# Nanobody design against a Nitriliruptor DUF4399 protein

The starting design was a 121-residue nanobody (VHH) set against a DUF4399 domain-containing protein from Nitriliruptor sp., using all three CDRs and part of its framework. Every structure and effect described here was computed, and none was measured.

Target sequence: MADMDHTDAEDYSIEDQPDDAAARFVSPSDGETVTSPFTVELAADGVELAPVGAPVAGEAHLHVMADIGCYETGELIPGPSDEDEAEGRFHLGDGSDSREIDLEPGTYELCVQLADGIHTAYGDTETITVTVE

Starting nanobody sequence: QVQLVESGGGSVQAGGSLRLSCAASGYILSADFIAWFRQAPGKGDERVAVIETSTGRTNYADSVKGRFTISQDNAKNTVYLQMNSLKPEDTALYYCASMTIEDNELYINNWGQGTQVTVSS

Computed backbone of the complex, before any changes:
Amino acid sequence: MADMDHTDAEDYSIEDQPDDAAARFVSPSDGETVTSPFTVELAADGVELAPVGAPVAGEAHLHVMADIGCYETGELIPGPSDEDEAEGRFHLGDGSDSREIDLEPGTYELCVQLADGIHTAYGDTETITVTVE
Amino acid sequence: QVQLVESGGGSVQAGGSLRLSCAASGYILSADFIAWFRQAPGKGDERVAVIETSTGRTNYADSVKGRFTISQDNAKNTVYLQMNSLKPEDTALYYCASMTIEDNELYINNWGQGTQVTVSS
Repeated sequence: MADMDHTDAEDYSIEDQPDDAAARFVSPSDGETVTSPFTVELAADGVELAPVGAPVAGEAHLHVMADIGCYETGELIPGPSDEDEAEGRFHLGDGSDSREIDLEPGTYELCVQLADGIHTAYGDTETITVTVE
Repeated sequence: QVQLVESGGGSVQAGGSLRLSCAASGYILSADFIAWFRQAPGKGDERVAVIETSTGRTNYADSVKGRFTISQDNAKNTVYLQMNSLKPEDTALYYCASMTIEDNELYINNWGQGTQVTVSS
């Protein structure tokens, strides 16, 4: 806890993020059948992955949404909360590029998306279909 | 625990100005960020402005940059959104939210109920 002298506030906006930022799946492949829990492996193009925090241009973290689609650019991605996974949101807020997903058996559309350090959605997304047995 | 109450909304002609207030019932500095969001009919929540409470750093959506200013008055435990040069597309329910970072996770802890802004052409 340090006292800080404030100067003029610095501006940041989501448009300061790279125009070609994108999130994609490395695995599973579109159409794959998996057993739960399964690991998604993801990639970010055009940005560096970083933990949540004050937004920095060129830094992002990843989200995966199951059956709810991705958010529009500029929207807040909710969470984390205890209800996230039941509502289809899977968060990689530590800046990692892989995690386990635990889903009931069924067919799902998974969408991967970048967010800035305060969960503002942006960038190109990818949607794949998986079947969980 | 922080409760947030917005005020200052209303109807205004395009080109006009409004100032919104987000009054906190608890310690506003216990949040890492306070943000203003808006929800237009049939659309999701758009973040329009954020202030980092410890530093006063701000950020804005490009759609409002240069027209909107977020500020805080810690003595009044209040965050403001000054909205200038309003456009019809700024019509929305505006609400504030508190956010904290714990263990490399961002939490949105509290939402206000919102205040309506209507901009007629």

Numbering runs sequentially along each chain and does not follow an antibody scheme. The binder's F33 (CDR1), R47 (framework), V50 (CDR2) and L106 (CDR3) gathered around I118, in a target loop. R47 also made a salt bridge with the target's D116 and a hydrogen bond to its T120, while framework F37 lay against the target's L76.

The rest of CDR3 reached across other loops, with I101 on the target's V52 and G53, N104 on its D94, and E105 and Y107 on its P80. The binder's T58 and Y60 made backbone hydrogen bonds with Y12, in a target strand, and its D62 sat close to the target's like-charged E15.

Each variant was made from, and compared with, the best design up to that point, called the template.

Variant 1. The mutation was F to Y at position 33, in CDR1, where the phenyl ring rested on the target's A54 and I118. The model said this weakened the interface, and the template stayed. The variant could not be placed reliably on the target. Tyrosine adds only a hydroxyl, so this nonpolar spot may have been sensitive to extra length or to a polar group left without a partner.

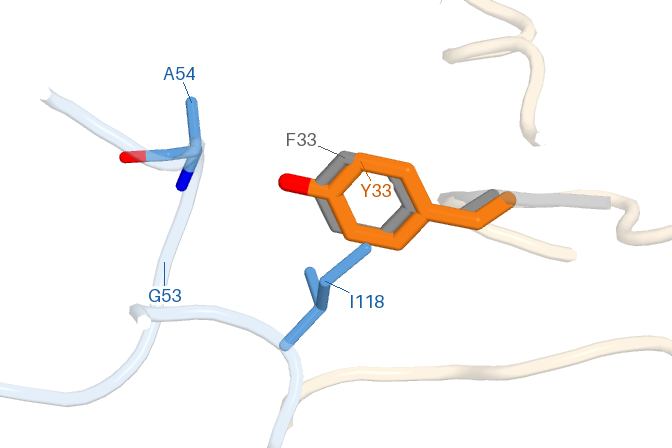
F to Y at position 33 beside the target's G53, A54 and I118, with the old side chain in gray, the new one in orange and target residues in blue. Each close-up shows one of several predicted models, with close polar atoms joined by dashes; only those that persist from model to model count as bonds in the text.

Variant 2. The mutation was I to R at position 101, in CDR3. The isoleucine lay against the target's V52 and G53. For the binder carrying arginine, predicted association was strongly disfavored relative to the template, and the mutation was dropped. No dependable pose emerged. Although the target is acidic overall, this patch offered only a small hydrocarbon side chain and backbone, probably a poor setting for a long, charged residue.

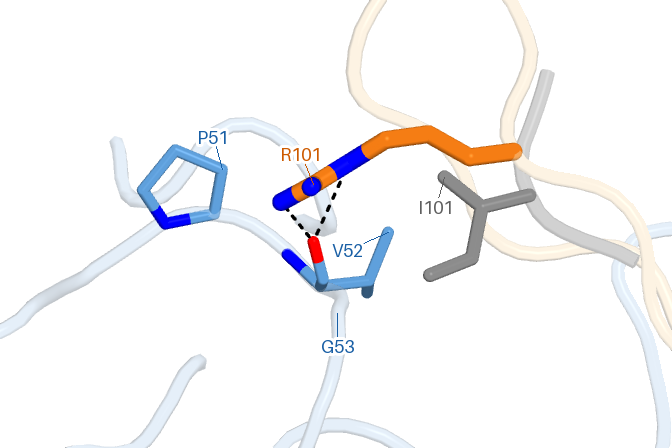
I to R at position 101, with the target's P51, V52 and G53.

Variant 3. The mutation was L to V at position 106, in CDR3, where leucine touched the target's I118 and H119. When valine was introduced, the complex was predicted to be tighter, and this variant became the template. V106 kept both contacts and added the target's V52. The pose shifted, bringing the binder's F33 onto the target's P55 and its M99 onto I118, while Y60 lost its backbone hydrogen bond with the target's Y12. The shorter side chain may have let the binder settle more snugly between the two target loops.

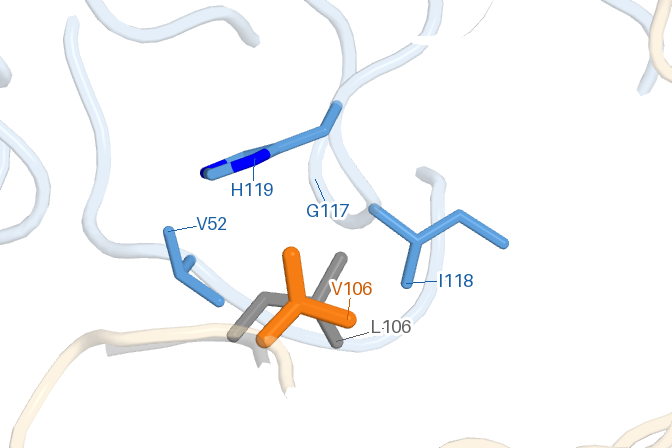
L to V at position 106, with the target's V52, G117, I118 and H119.

Variant 4. The mutation was N to V at position 59, in CDR2. In the template, the asparagine only grazed the target's I14. Under this mutation, the modelled interface became much stronger, and the variant took over as the template. V59 packed against the target's Y12, P55 and I118, so a small hydrophobic side chain probably tied together three separate segments that a polar amide had served poorly. The pose moved again. The binder's R47 gained contact with the target's L76 and a hydrogen bond to the I118 backbone, and Y60 met the target's D11. In exchange, the binder's F33 left P55, F37 left L76, and G44 lost a backbone hydrogen bond to the target's E75.

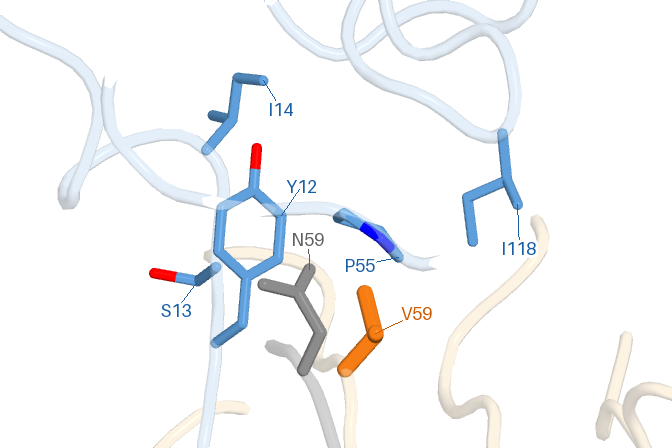
N to V at position 59, with the target's Y12, S13, I14, P55 and I118.

Variant 5. The mutation was F to L at position 33, replacing the ring that covered the target's A54 and I118. By the model's reckoning, this variant was a much weaker binder than the template, and it was set aside. L33 hardly reached either residue. The binder's E52 picked up contact with A54, but its I101 lost the target's V52. Hydrophobicity alone was apparently not enough, and the reach and flat face of the ring seemed to matter.

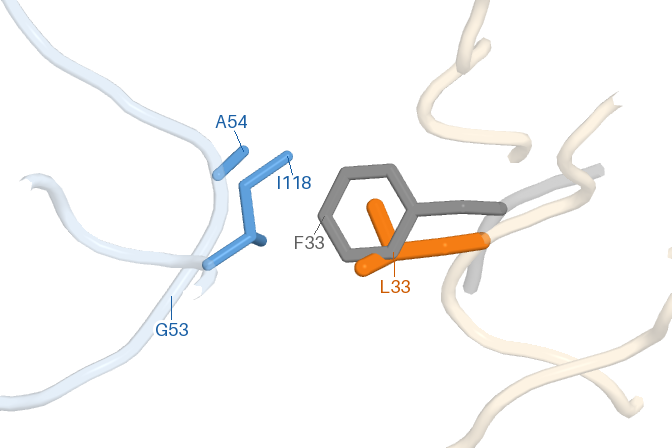
F to L at position 33, with the target's G53, A54 and I118.

Variant 6. Three mutations came together: R to G at position 57, N to L at position 104 and Y to R at position 107. R57, in CDR2, had hydrogen-bonded to the backbone of the target's P55. In CDR3, N104 had lain on the target's G93 and D94, and Y107 on its P80. There was reason to expect far weaker binding from the combination, and none of it was kept. G57 only brushed the target's A9, L104 held D94 but not G93, and R107 stayed on P80. Losing the hydrogen bond or the aromatic ring could have hurt, but the effects could not be separated.

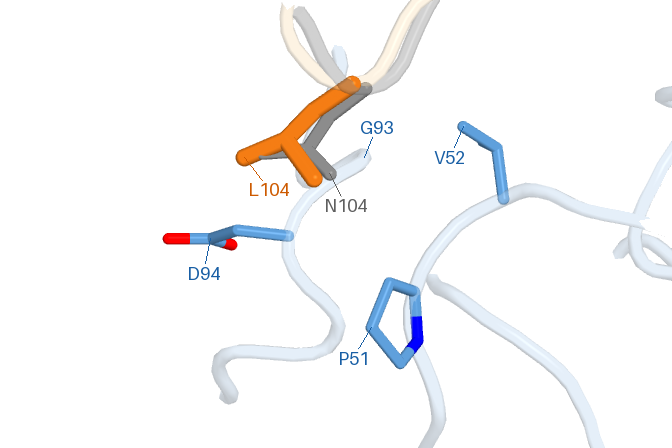
N to L at position 104, with the target's P51, V52, G93 and D94.

Variant 7. The mutation was V to L at position 106, restoring the starting residue now that V59 was present. The valine had been touching the target's V52 and H119. The model said the reversal weakened the interface, so valine stayed. L106 contacted only the target's I118. Valine had now been preferred in two backgrounds, which supported the idea that its compact shape fitted better between V52 and H119.

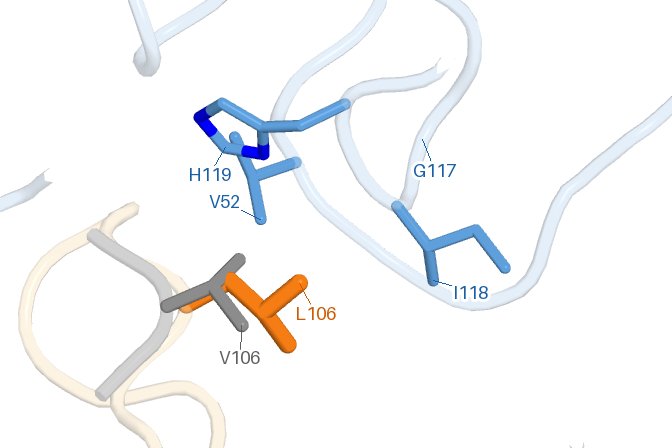
V to L at position 106, with the target's V52, G117, I118 and H119.

Variant 8. The mutation was F to W at position 33, again at the contact with the target's A54 and I118. For the binder carrying tryptophan, computed association fell far below that of the template, which was retained. W33 kept both contacts and added the target's G53, so the contacts alone did not explain the loss. Together with the tyrosine and leucine results, it suggested a space closely matched to phenylalanine.

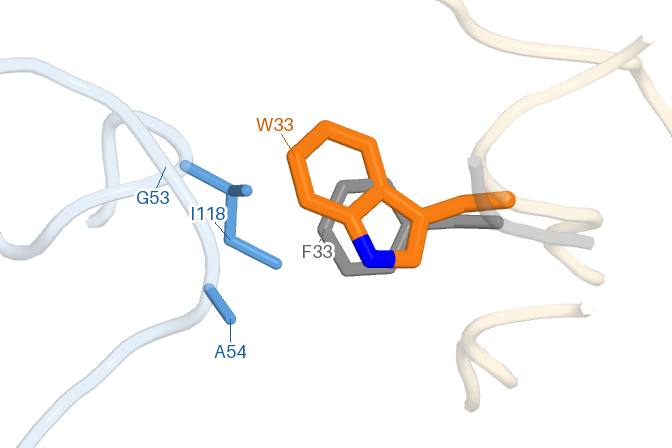
F to W at position 33, with the target's G53, A54 and I118.

Variant 9. The mutations were V to Y at position 50, I to P at position 101 and Y to I at position 107. The old residues had touched the target's I118, its V52 and G53, and its P80, respectively. When all three were introduced, the predicted complex was much weaker, and they were discarded. The model found no trustworthy placement for the binder. Tyrosine may have crowded I118, proline may have bent CDR3, or isoleucine may have covered P80 poorly, but no single cause was established.

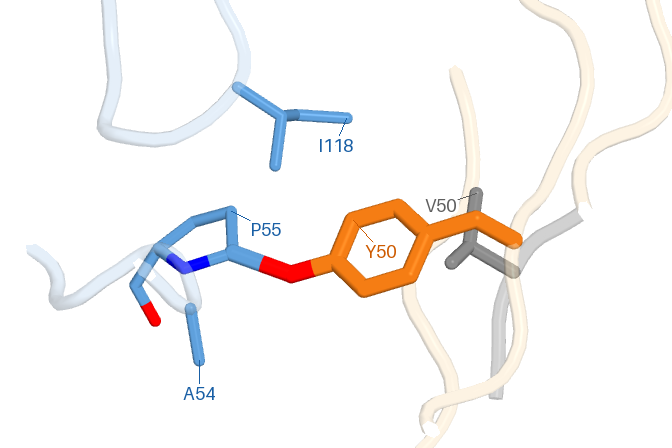
V to Y at position 50, with the target's A54, P55 and I118.

Variant 10. The mutation was R to V at position 57, where arginine donated a hydrogen bond to the backbone of the target's P55. Under this mutation, the interface was predicted to become weaker, and arginine was kept. V57 made only marginal contact with the target's E10. A short hydrocarbon side chain cannot replace that bond, and removing a positive charge near an acidic stretch of the target may have added to the cost.

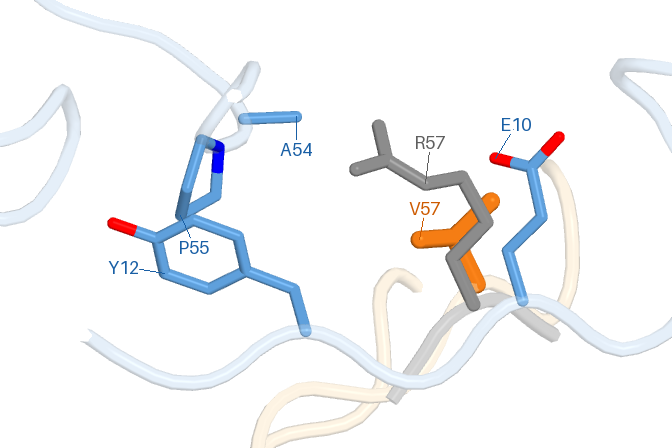
R to V at position 57, with the target's E10, Y12, A54 and P55.

Variant 11. The mutations were F to S at position 33, R to L at position 57 and N to L at position 104. F33 had covered the target's A54 and I118, R57 had bonded to its P55 backbone, and N104 had touched its G93 and D94. By the model's reckoning, the variant bound far more weakly than the template, and it was not carried forward. Its pose was too uncertain to read contacts from. Positions 33 and 57 had each proved sensitive alone and were plausible contributors, while the effect of L104 remained unknown.

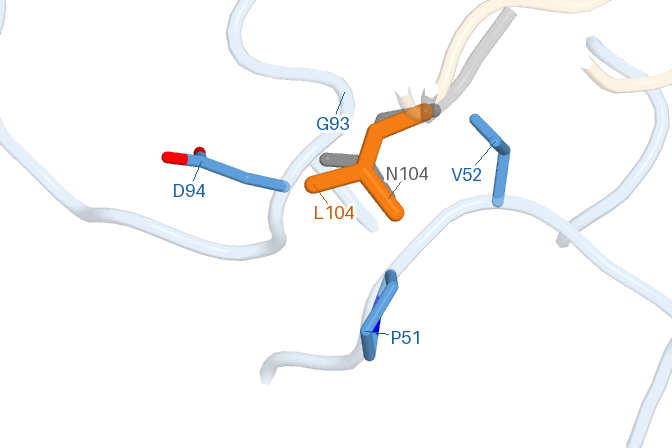
N to L at position 104, with the target's P51, V52, G93 and D94.

Variant 12. The mutation was R to I at position 57, at the hydrogen bond to the target's P55 backbone. There was reason to expect that this made binding much weaker, and the template was unchanged. Like valine, isoleucine merely skimmed the target's E10, again suggesting that the position benefited from a long, polar side chain. The contacts did not show why isoleucine cost more than valine.

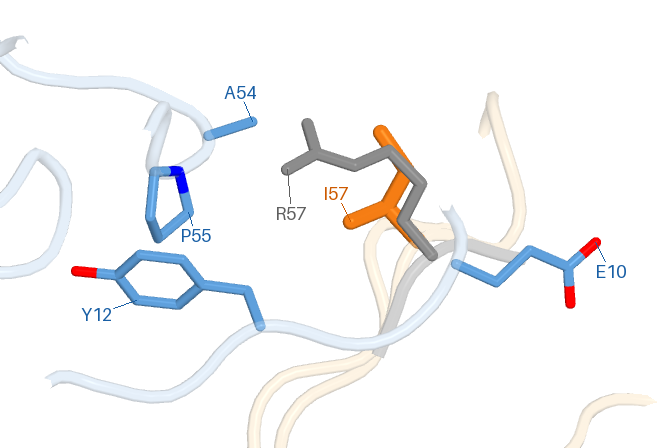
R to I at position 57, with the target's E10, Y12, A54 and P55.

Variant 13. The mutations were E to M at position 52 and T to S at position 58, both in CDR2, and I to F at position 101. The binder's E52 had scarcely touched the target's A54. T58 had hydrogen-bonded to the target's D11 and, backbone to backbone, to its Y12, while I101 had rested on its V52 and G53. The model said the set greatly weakened the interface, and it was dropped. M52 packed on the target's A54, P55 and I118, F101 added A54 and I118 to the isoleucine's contacts, and S58 kept only the backbone bond. The binder's F33 lost A54, and its K65 lost a salt bridge with the target's D16. The two new hydrophobic side chains may have competed for surface that F33 already used, though no mutation could be singled out.

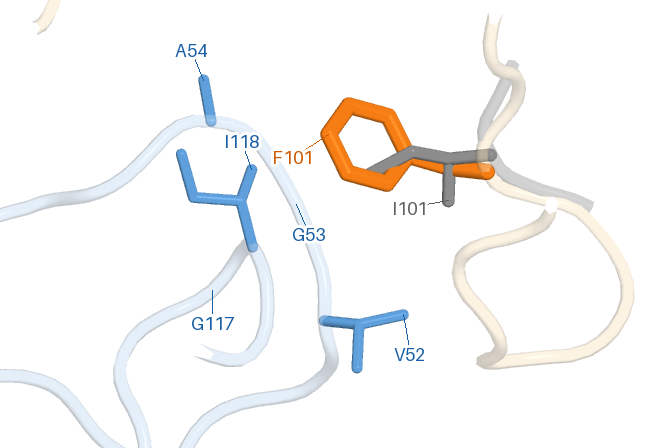
I to F at position 101, with the target's V52, G53, A54, G117 and I118.

Variant 14. The mutation was V to L at position 50, in CDR2, where valine sat against the target's I118. For the binder carrying leucine, modelled association was disfavored, so valine remained. L50 still touched I118, and no change in contacts accounted for the result. With several binder side chains already around I118, there may have been little room for a longer one.

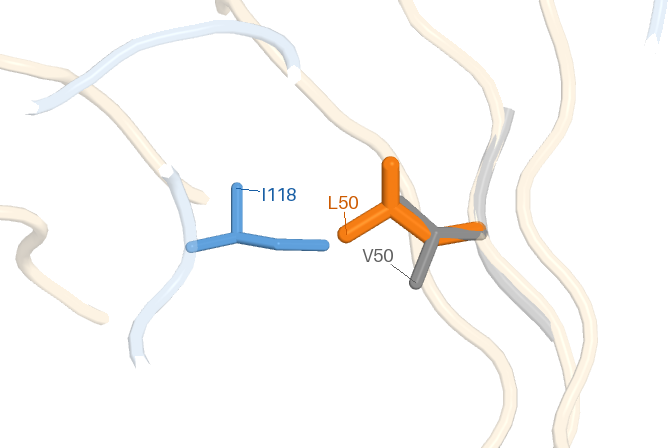
V to L at position 50, with the target's I118.

Variant 15. The mutation was Y to H at position 107, in CDR3, where the tyrosine lay on the target's P80. When histidine was introduced, the computed complex was far weaker, and the mutation was not kept. H107 still contacted P80, leaving the size of the loss unexplained. Aromatic faces often stack well on proline, and the smaller, more polar imidazole may have done so less effectively.

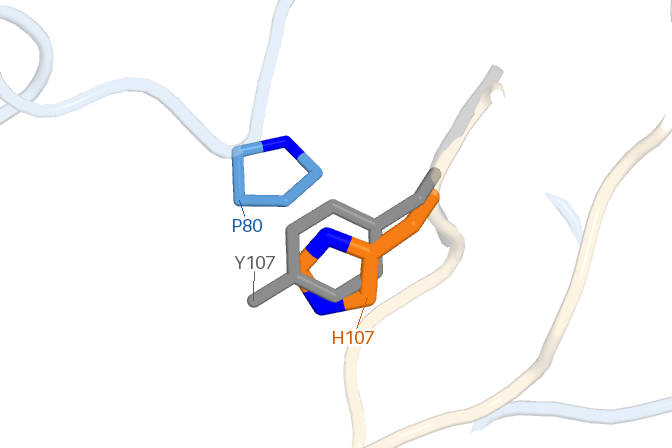
Y to H at position 107, with the target's P80.

Variant 16. The mutation was I to F at position 101, this time alone, at the contact with the target's V52 and G53. Under it, the predicted interface became much weaker, and isoleucine stayed. F101 kept those contacts and extended to the target's I118, while the binder's V50 lost its hold on I118. The ring probably disturbed packing that was already in place. This mutation could have been enough to account for variant 13, leaving the worth of M52 and S58 open.

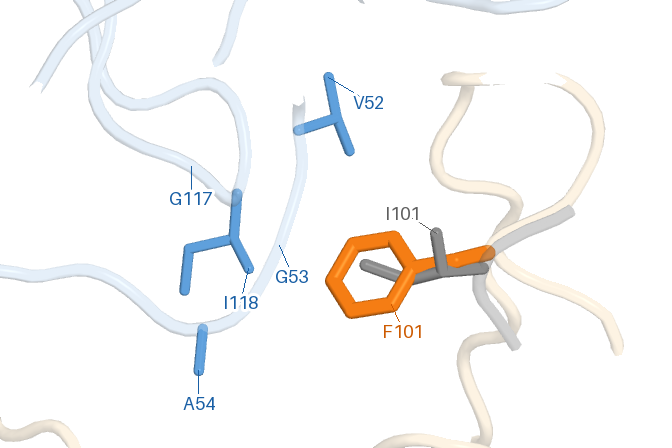
I to F at position 101, with the target's V52, G53, A54, G117 and I118.

Variant 17. The mutation was F to R at position 33, where the ring met the target's A54 and I118. By the model's reckoning, the variant was a far weaker binder, and the template stood. The model could not settle on a pose. A flexible, charged side chain was probably a poor substitute for a flat hydrocarbon ring on this nonpolar patch.

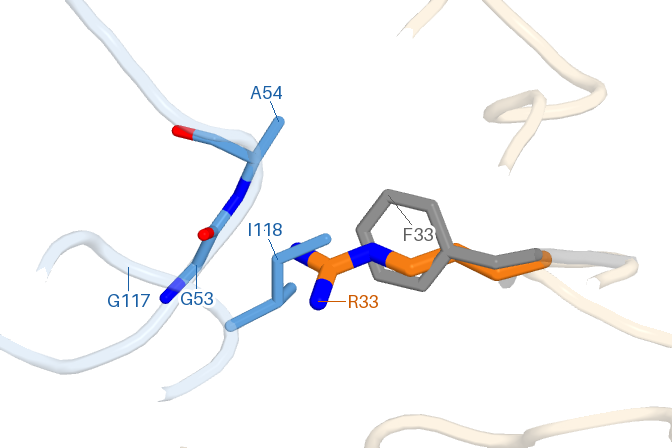
F to R at position 33, overlaid on the template's pose, with the target's G53, A54, G117 and I118.

Variant 18. Three CDR3 mutations came together: N to Y at position 104, I to V at position 108 and N to D at position 109. N104 had touched the target's G93 and D94, while the other two made no consistent target contact. There was reason to expect stronger binding from this set, and the variant became the template. Y104 kept both contacts and added the target's P51, whereas V108 and D109 still had no stable partner on the target. A ring reaching the proline was a plausible reason for the gain, but tyrosine was not tried alone, and the other two mutations could have acted through the shape of the loop.

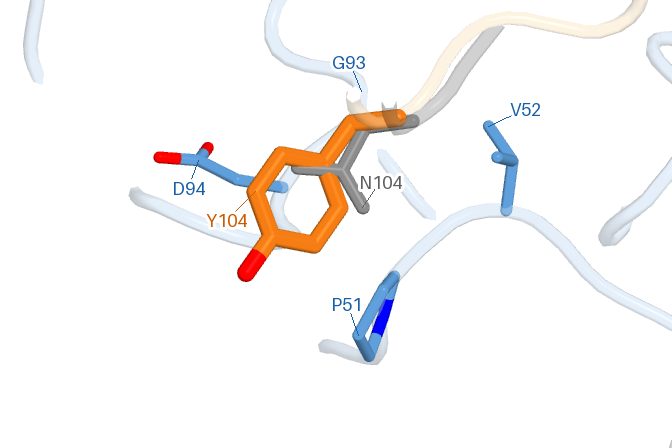
N to Y at position 104, with the target's P51, V52, G93 and D94.

Variant 18 was the best design overall. It carried V59, Y104, V106, V108 and D109, had a confidently modelled interface, and was predicted to bind far better than the starting design.

Final nanobody sequence: QVQLVESGGGSVQAGGSLRLSCAASGYILSADFIAWFRQAPGKGDERVAVIETSTGRTVYADSVKGRFTISQDNAKNTVYLQMNSLKPEDTALYYCASMTIEDYEVYVDNWGQGTQVTVSS

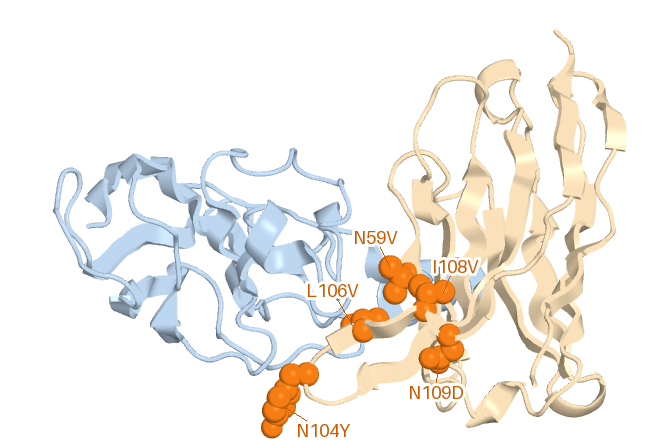
The whole final complex, with the target in pale blue, the binder in pale orange and the side chains that differ from the start as orange spheres.

The predictions favored closely fitted hydrophobic side chains around the target's I118 and its loop from P51 to P55. On the binder, that meant phenylalanine at 33, isoleucine at 101 and valine at 50, 59 and 106. Valine at 59, which bridged the target's Y12, P55 and I118, gave the largest predicted gain. Around this core, the model preferred arginine at 57 and tyrosine at 107, the latter on the target's P80. Tyrosine at 104 was favored only together with V108 and D109.

Polar contacts completed the final interface, though their importance was not tested individually. The binder's T58 and Y60 paired with the target's backbone at E10 and Y12, and its D62 and K65 hydrogen-bonded to S13. The binder's R47 bonded to the target's T120 and I118 backbone, and its E105 to H91.

The predictions argued against extra bulk at 33, 50, 101 and 106, a smaller side chain at 33 or 107, and short hydrophobic residues at 57. They also disfavored arginine at 33 and 101, despite the target's overall negative charge. Touching more target residues was no guarantee of a gain: W33 and F101 both did so, and both were predicted to bind much more weakly.